Researcher: The target is a cyclic nucleotide-binding domain-containing protein from Flavobacteriaceae: MKNKKVYLSLFFLEKIAPLSSELKQFFQSNITTHIYKKGTVLNESGQLCDSLYFIKKGMIRGYHVIEAKEITTWISIDNELVTSITGFFKNENARETMQTLEDTAVECISYDNLQKALALFPEMNQIFTALLIEYYIHAENRTLLSRIPSAKGRFHYFLETGNKFLLNRTPHKYLASMLNIRPETFSRILKDYNRED

The starting design is an 80-residue minibinder: MTLEEFFELYSEDLSEDSRKKALKFFKKFLKLLKNSKEFREAVKAGDQEKAVELMGFGESEQSLYGDFSAFYQFAHNYLK

Predicted structure:
Amino acid sequence: MKNKKVYLSLFFLEKIAPLSSELKQFFQSNITTHIYKKGTVLNESGQLCDSLYFIKKGMIRGYHVIEAKEITTWISIDNELVTSITGFFKNENARETMQTLEDTAVECISYDNLQKALALFPEMNQIFTALLIEYYIHAENRTLLSRIPSAKGRFHYFLETGNKFLLNRTPHKYLASMLNIRPETFSRILKDYNRED
Amino acid sequence: MTLEEFFELYSEDLSEDSRKKALKFFKKFLKLLKNSKEFREAVKAGDQEKAVELMGFGESEQSLYGDFSAFYQFAHNYLK
Repeated sequence: MKNKKVYLSLFFLEKIAPLSSELKQFFQSNITTHIYKKGTVLNESGQLCDSLYFIKKGMIRGYHVIEAKEITTWISIDNELVTSITGFFKNENARETMQTLEDTAVECISYDNLQKALALFPEMNQIFTALLIEYYIHAENRTLLSRIPSAKGRFHYFLETGNKFLLNRTPHKYLASMLNIRPETFSRILKDYNRED
Repeated sequence: MTLEEFFELYSEDLSEDSRKKALKFFKKFLKLLKNSKEFREAVKAGDQEKAVELMGFGESEQSLYGDFSAFYQFAHNYLK
């Protein structure tokens, strides 16, 4: 029965604003669920990213390949909404690749269905505005982090502004890439950090 | 819907290994709800940070944060 499916993304959205019964029903009819194995490419750079993903459980990164080198720009885990920002919200080809770093279960809505929700349900304006503000704040934090000259400084800024669960859960090479820290330097910084607790 | 019925529906999307770990953690969550007034009040009030603190995640439990968030959010919505 369709109405027996539990969508965690609806609980997430209700923290931002109350959802009408009609909007809940719209999402229940249009959200899809997927399970991806670790290492699955959800969207490649240059392809249209047509989906907004809520991570029920798992880990997804966004990365670029520049001069044959992978540069991780973000990593997200459980209870977070993710997409290729440069592509999804403009309905354009994505500039980054999205990839799972764990077996990952998601709830998805398409661009078209998000646009329908925005057009049909007034409470979606508050929700969408709050989400965009959060994405903007995350982008600002990444910009500031990239301007910090020392590896140890970038690591500490991440601790203040990022999700601490990443430290013990993420393969170190991706976290080091995201912080623009060489792997051996990251290992040393993390070892020193763990000794101070 | 009871918390147990919620868990059955929530866990349908999990791999067998993940479901086993989530079930063990769910039992820990239920036990804490039953036995700790402080935890029940944190869940009721929507104080997720306090609830996380009281749950006490060990290093081997870091991958269960998503499961906790699901259990917590459901319990909050039904206890408030």

Where do they meet?

Modeller: Binder helices 1 and 5 cover a hydrophobic patch formed by target V6, L8 and F11. They also reach the target's lysines K5, K56 and K57, its polar loop and strand residues D78 and N79, and the ring of F165. Every structure and effect described here comes from computational prediction, not measurement.

Researcher: With the starting design as the reference, what does Q62→F in helix 5 do?

Modeller: Predicted affinity is about the same, so the reference stays. The glutamine rests against target F165, and phenylalanine keeps that contact while also reaching N168. Pairing two aromatic rings can be useful, but it brings no evident benefit here.

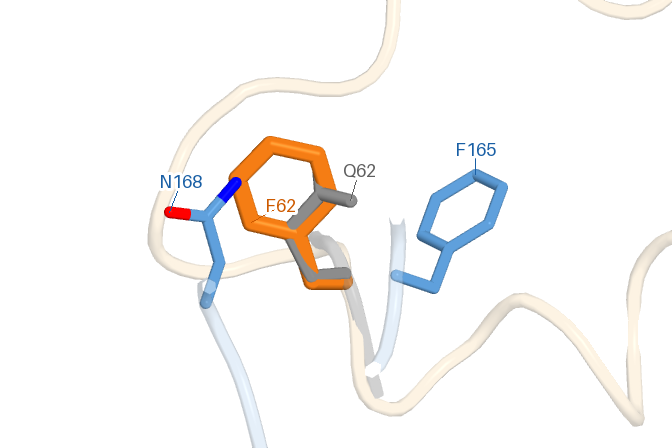
Q62→F, with the old side chain in gray, the new one in orange, and target F165 and N168 in blue. In every panel, a dashed line is a polar contact in that particular model; the text goes by what most predictions agree on, which may be fewer bonds.

Researcher: What about F6→W/A70→I, in helices 1 and 5?

Modeller: The calculation disfavors the pair. In the reference, binder F6 lies against target V6 and L8, and binder A70 also meets L8. The variant has no reliable placement, so its contacts are unknown. Enlarging two side chains around the same leucine may crowd it, though neither edit can be blamed alone.

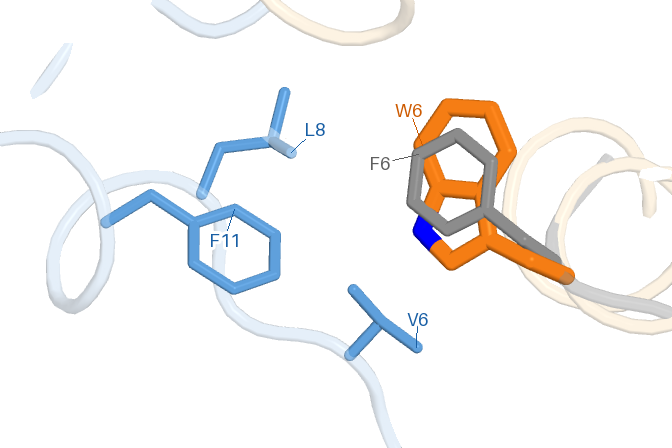
F6→W, overlaid on the reference pose, with target V6, L8 and F11.

Researcher: And shortening a helix 5 amide with Q73→N?

Modeller: That leaves predicted affinity essentially unchanged, and the edit is not kept. Glutamine touches target F11 and hydrogen-bonds to N79. Asparagine gives up F11, keeps the N79 bond and adds one to K15. Elsewhere, binder F6 gains contact with target F11, while binder D67 loses its packing against K57. These exchanges may roughly cancel.

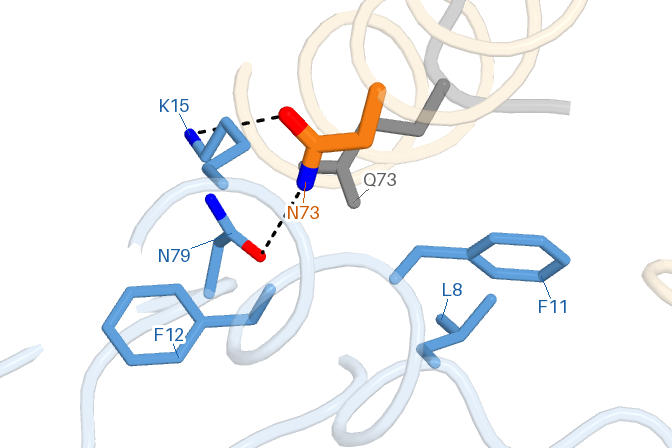
Q73→N among target L8, F11, F12, K15 and N79.

Researcher: How does Y10→V in helix 1 fare?

Modeller: It is predicted to destabilize the complex. The tyrosine spans target L8 and K56, and its ring suits both a leucine and the hydrocarbon stem of a lysine. Valine is probably too short to do the same, although the prediction is too uncertain to show where it sits.

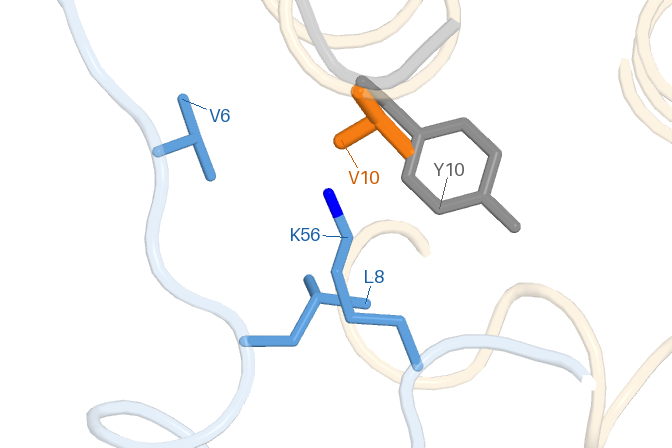
Y10→V, superimposed on the reference pose, beside target V6, L8 and K56.

Researcher: What happens with F74→Q in helix 5?

Modeller: Predicted affinity is lower. Binder F74 meets target F11, ring against ring, and with glutamine no dependable binding arrangement emerges. I infer that a polar amide is a poor cover for this hydrophobic surface.

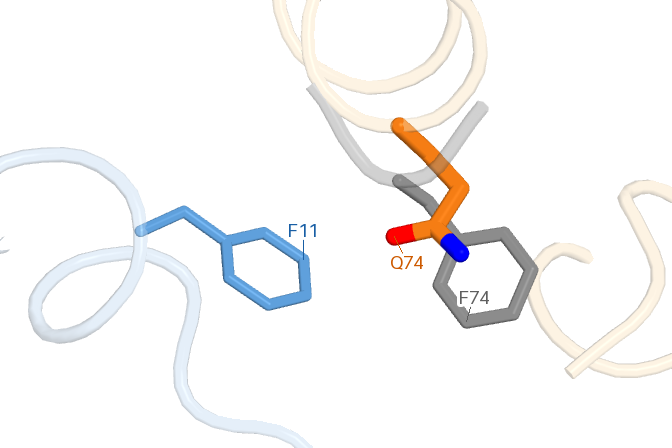
F74→Q next to target F11.

Researcher: And D67→Q, in the same helix?

Modeller: This edit is disfavored by the calculation. The aspartate lies against target K57 and forms a salt bridge with it. Glutamine can hydrogen-bond but has no negative charge, so losing the ion pair is a likely cause. The variant's own contacts cannot be assigned with confidence.

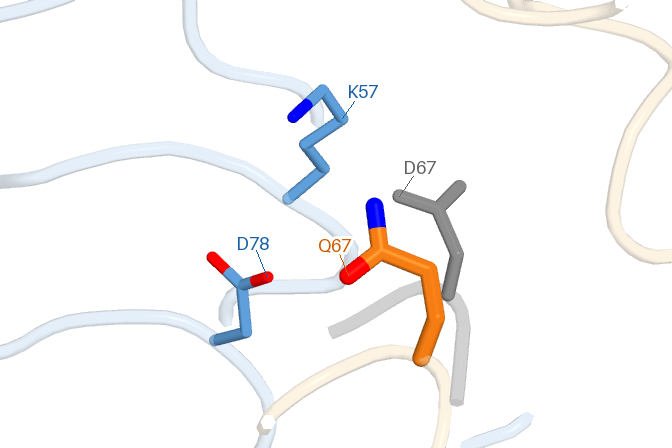
D67→Q with target K57 and D78.

Researcher: What does F6→L/L64→V do?

Modeller: Together they lower predicted affinity. Both edits shrink a hydrophobic side chain: binder F6 covers target V6 and L8, whereas L64, in helix 5, only grazes target K57. That makes the lost ring a plausible cause, but the edits are not separated and the variant's position on the target is uncertain.

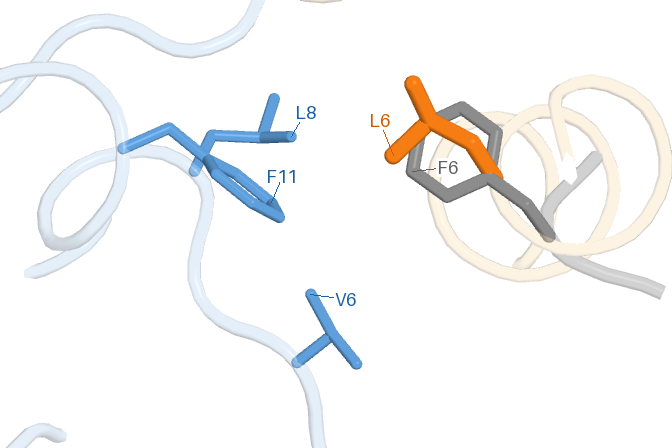
F6→L facing target V6, L8 and F11.

Researcher: What about L9→N in helix 1?

Modeller: Predicted affinity is far higher, and this design becomes the reference. Leucine simply leans on target V6. Asparagine stays against V6, also touches K5, and hydrogen-bonds to the backbone of K4 and V6, with a further backbone hydrogen bond involving K5. Elsewhere, binder M1 now meets target N3, and binder Q73 bonds to K15.

A loop often leaves backbone groups without partners. An amide can both donate and accept hydrogen bonds, which probably explains why it suits this target loop better than leucine.

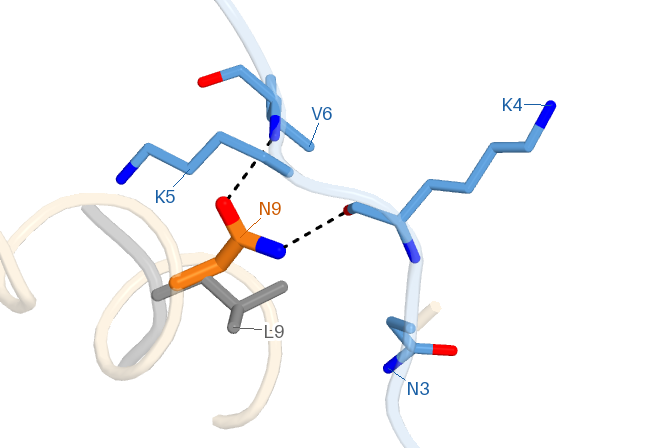
L9→N alongside target N3, K4, K5 and V6.

Researcher: With N9 in place, how does E5→N/F6→L compare?

Modeller: The calculation disfavors it. Binder E5 only brushes target N3, and its replacement has no consistent partner. Leucine at position 6 keeps target V6 but loses L8, which binder F74 now touches. All the designs that replace F6 fare worse, suggesting that phenylalanine fits this spot, but each carries a second edit.

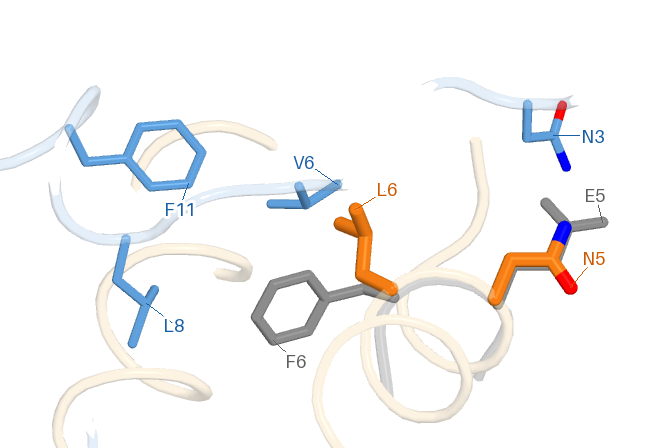
E5→N/F6→L near target N3, V6, L8 and F11.

Researcher: And V52→L/Q73→N, in helices 4 and 5?

Modeller: The pair is predicted to stabilize the complex, so both edits join N9 in the reference. Position 52 makes no lasting target contact with either side chain. At 73, asparagine keeps the hydrogen bond to target K15 and loses the contact with F11. Farther away, binder E59 settles against target N168, and binder Q62 gains a backbone hydrogen bond with R169.

Q73→N alone is neutral in the starting design, so the gain could reflect L52, the presence of N9, or a combination. The contacts at the edited positions do not explain it.

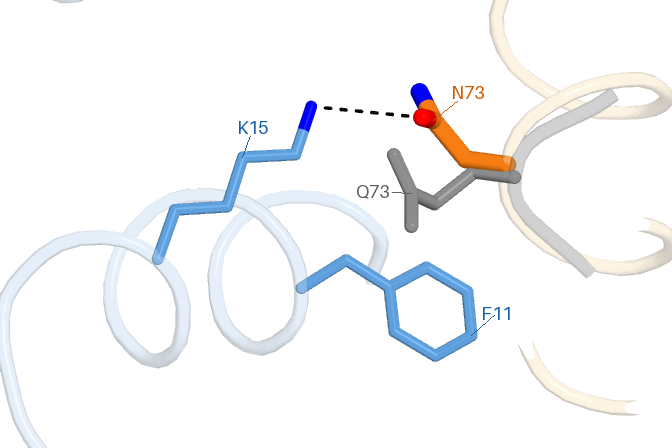
Q73→N with target F11 and K15.

Researcher: What does Q62→A do on that background?

Modeller: It is favored by the calculation and carried into the reference. Alanine retains glutamine's contact and backbone hydrogen bond with target R169, and also touches F165. Around it, binder E49 gains a salt bridge to target K164, binder F57 meets F165, and binder S69 meets N79, while binder D13 loses contact with T33.

A small side chain may let the surfaces approach more closely, and alanine also suits a helix. Phenylalanine is tolerated here in the starting design, however, so any preference for small size may depend on the other edits.

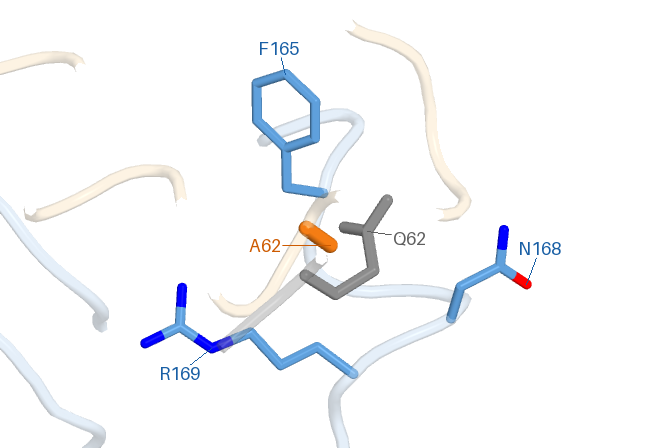
Q62→A beside target F165, N168 and R169.

Researcher: How about D13→Q in helix 1?

Modeller: Predicted affinity drops. Aspartate forms salt bridges with target K5 and K56, whereas glutamine hydrogen-bonds to K56 and rests on I35. Binder F74 gains target V6, but binder N9 loses its bond to the K4 backbone and its contacts with K5. The negative charge may therefore both attract the lysines and hold the target loop where N9 can engage it.

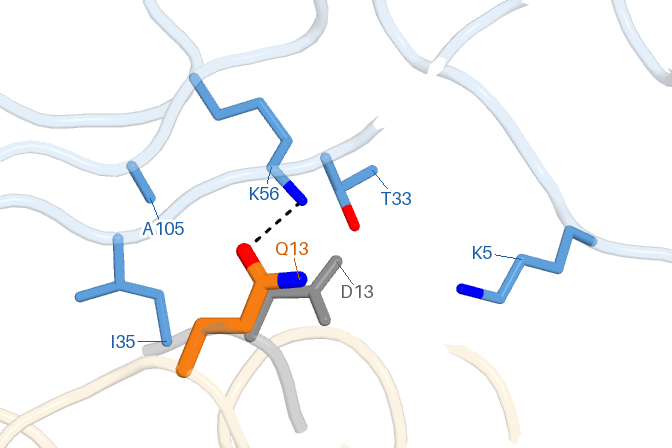
D13→Q among target K5, T33, I35, K56 and A105.

Researcher: And the neighbouring edits E12→F/D13→H?

Modeller: They are strongly disfavored by the calculation. In the reference, binder E12 is only marginally in contact with target K5, while D13 pairs with K5 and K56. No trustworthy pose is found for the variant. Removing two acids beside these lysines probably costs electrostatic attraction, in line with D13→Q, though the added rings could also contribute.

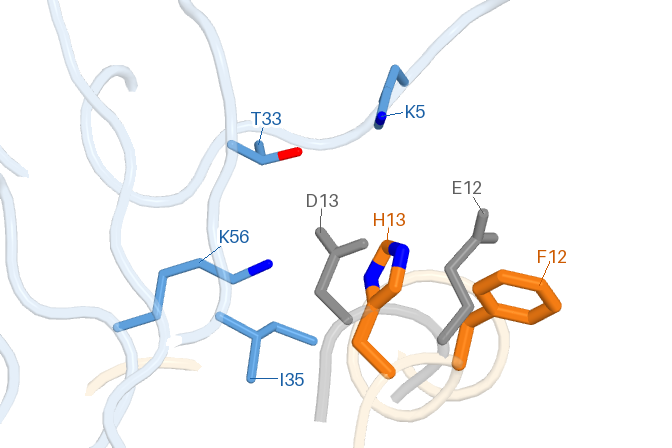
E12→F/D13→H with target K5, T33, I35 and K56.

Researcher: What is the effect of A70→K in helix 5?

Modeller: Predicted affinity is much lower. Alanine's methyl group sits against target L8, and the lysine variant cannot be placed reliably. A long, positively charged side chain may be hard to fit against a leucine, particularly with target K56 and K57 nearby.

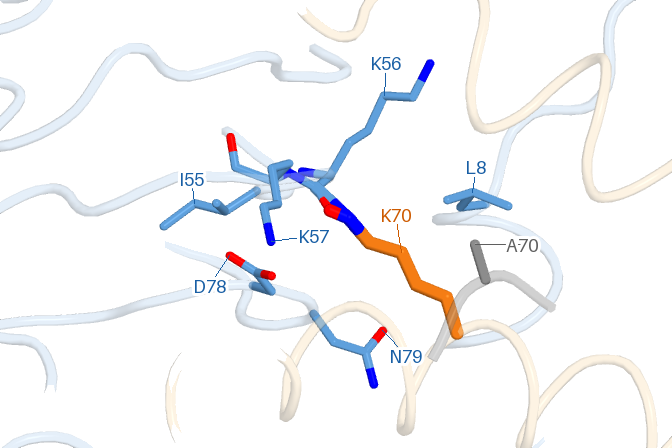
A70→K with target L8, K56, K57, D78 and N79.

Researcher: What about A62→L/G66→R, also in helix 5?

Modeller: This design is predicted to destabilize the complex greatly. Binder A62 lies against target F165 and R169, and binder G66 makes a backbone hydrogen bond with target D78. Arginine might seem a good partner for that aspartate, but such a close backbone approach may leave it no room. With the new contacts unresolved and both residues enlarged together, the cause remains open.

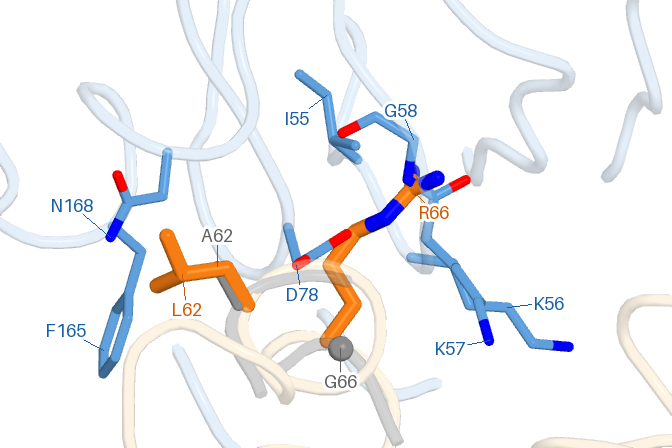
A62→L/G66→R, overlaid on the reference pose, with target K56, K57, D78, F165 and N168.

Researcher: Which design comes out best overall?

Modeller: The one carrying L9→N/V52→L/Q62→A/Q73→N. Its predicted affinity is far higher than the starting design's, and its interface is modelled with confidence. Its sequence is: MTLEEFFENYSEDLSEDSRKKALKFFKKFLKLLKNSKEFREAVKAGDQEKALELMGFGESEASLYGDFSAFYNFAHNYLK

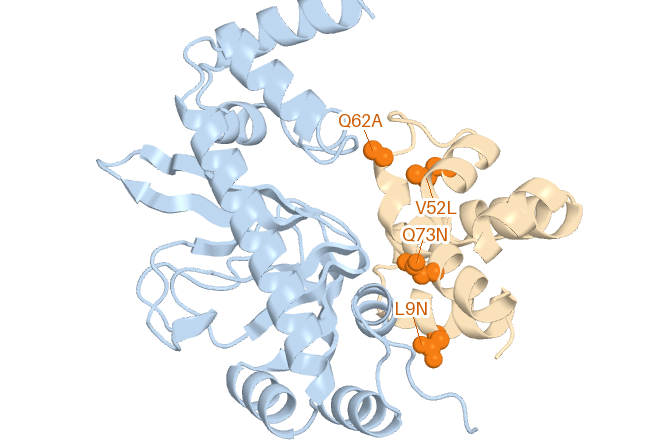
The whole final complex, with the target in pale blue, the binder in pale orange, and side chains that differ from the start as orange spheres.

Researcher: What does this target want from a binder?

Modeller: The predictions favor aromatic cover for target V6, L8 and F11, supplied by binder F6, Y10 and F74. Beside that patch, they favor asparagine at binder position 9 to bond with the target's loop backbone, the largest gain from any edit. They also favor acids facing the lysines: binder D13 for target K5 and K56, and binder D67 for K57.

Along helix 5, the preferred design has small residues at 62, 66 and 70, though G66 is never varied alone. Its N73 bonds to target K15 and touches F11, contacts that glutamine can also make.

The changes to avoid, according to the predictions, are trading the aromatic rings for short or polar side chains, neutralizing D13 or D67, and adding bulk or positive charge where helix 5 lies close to target L8 and D78.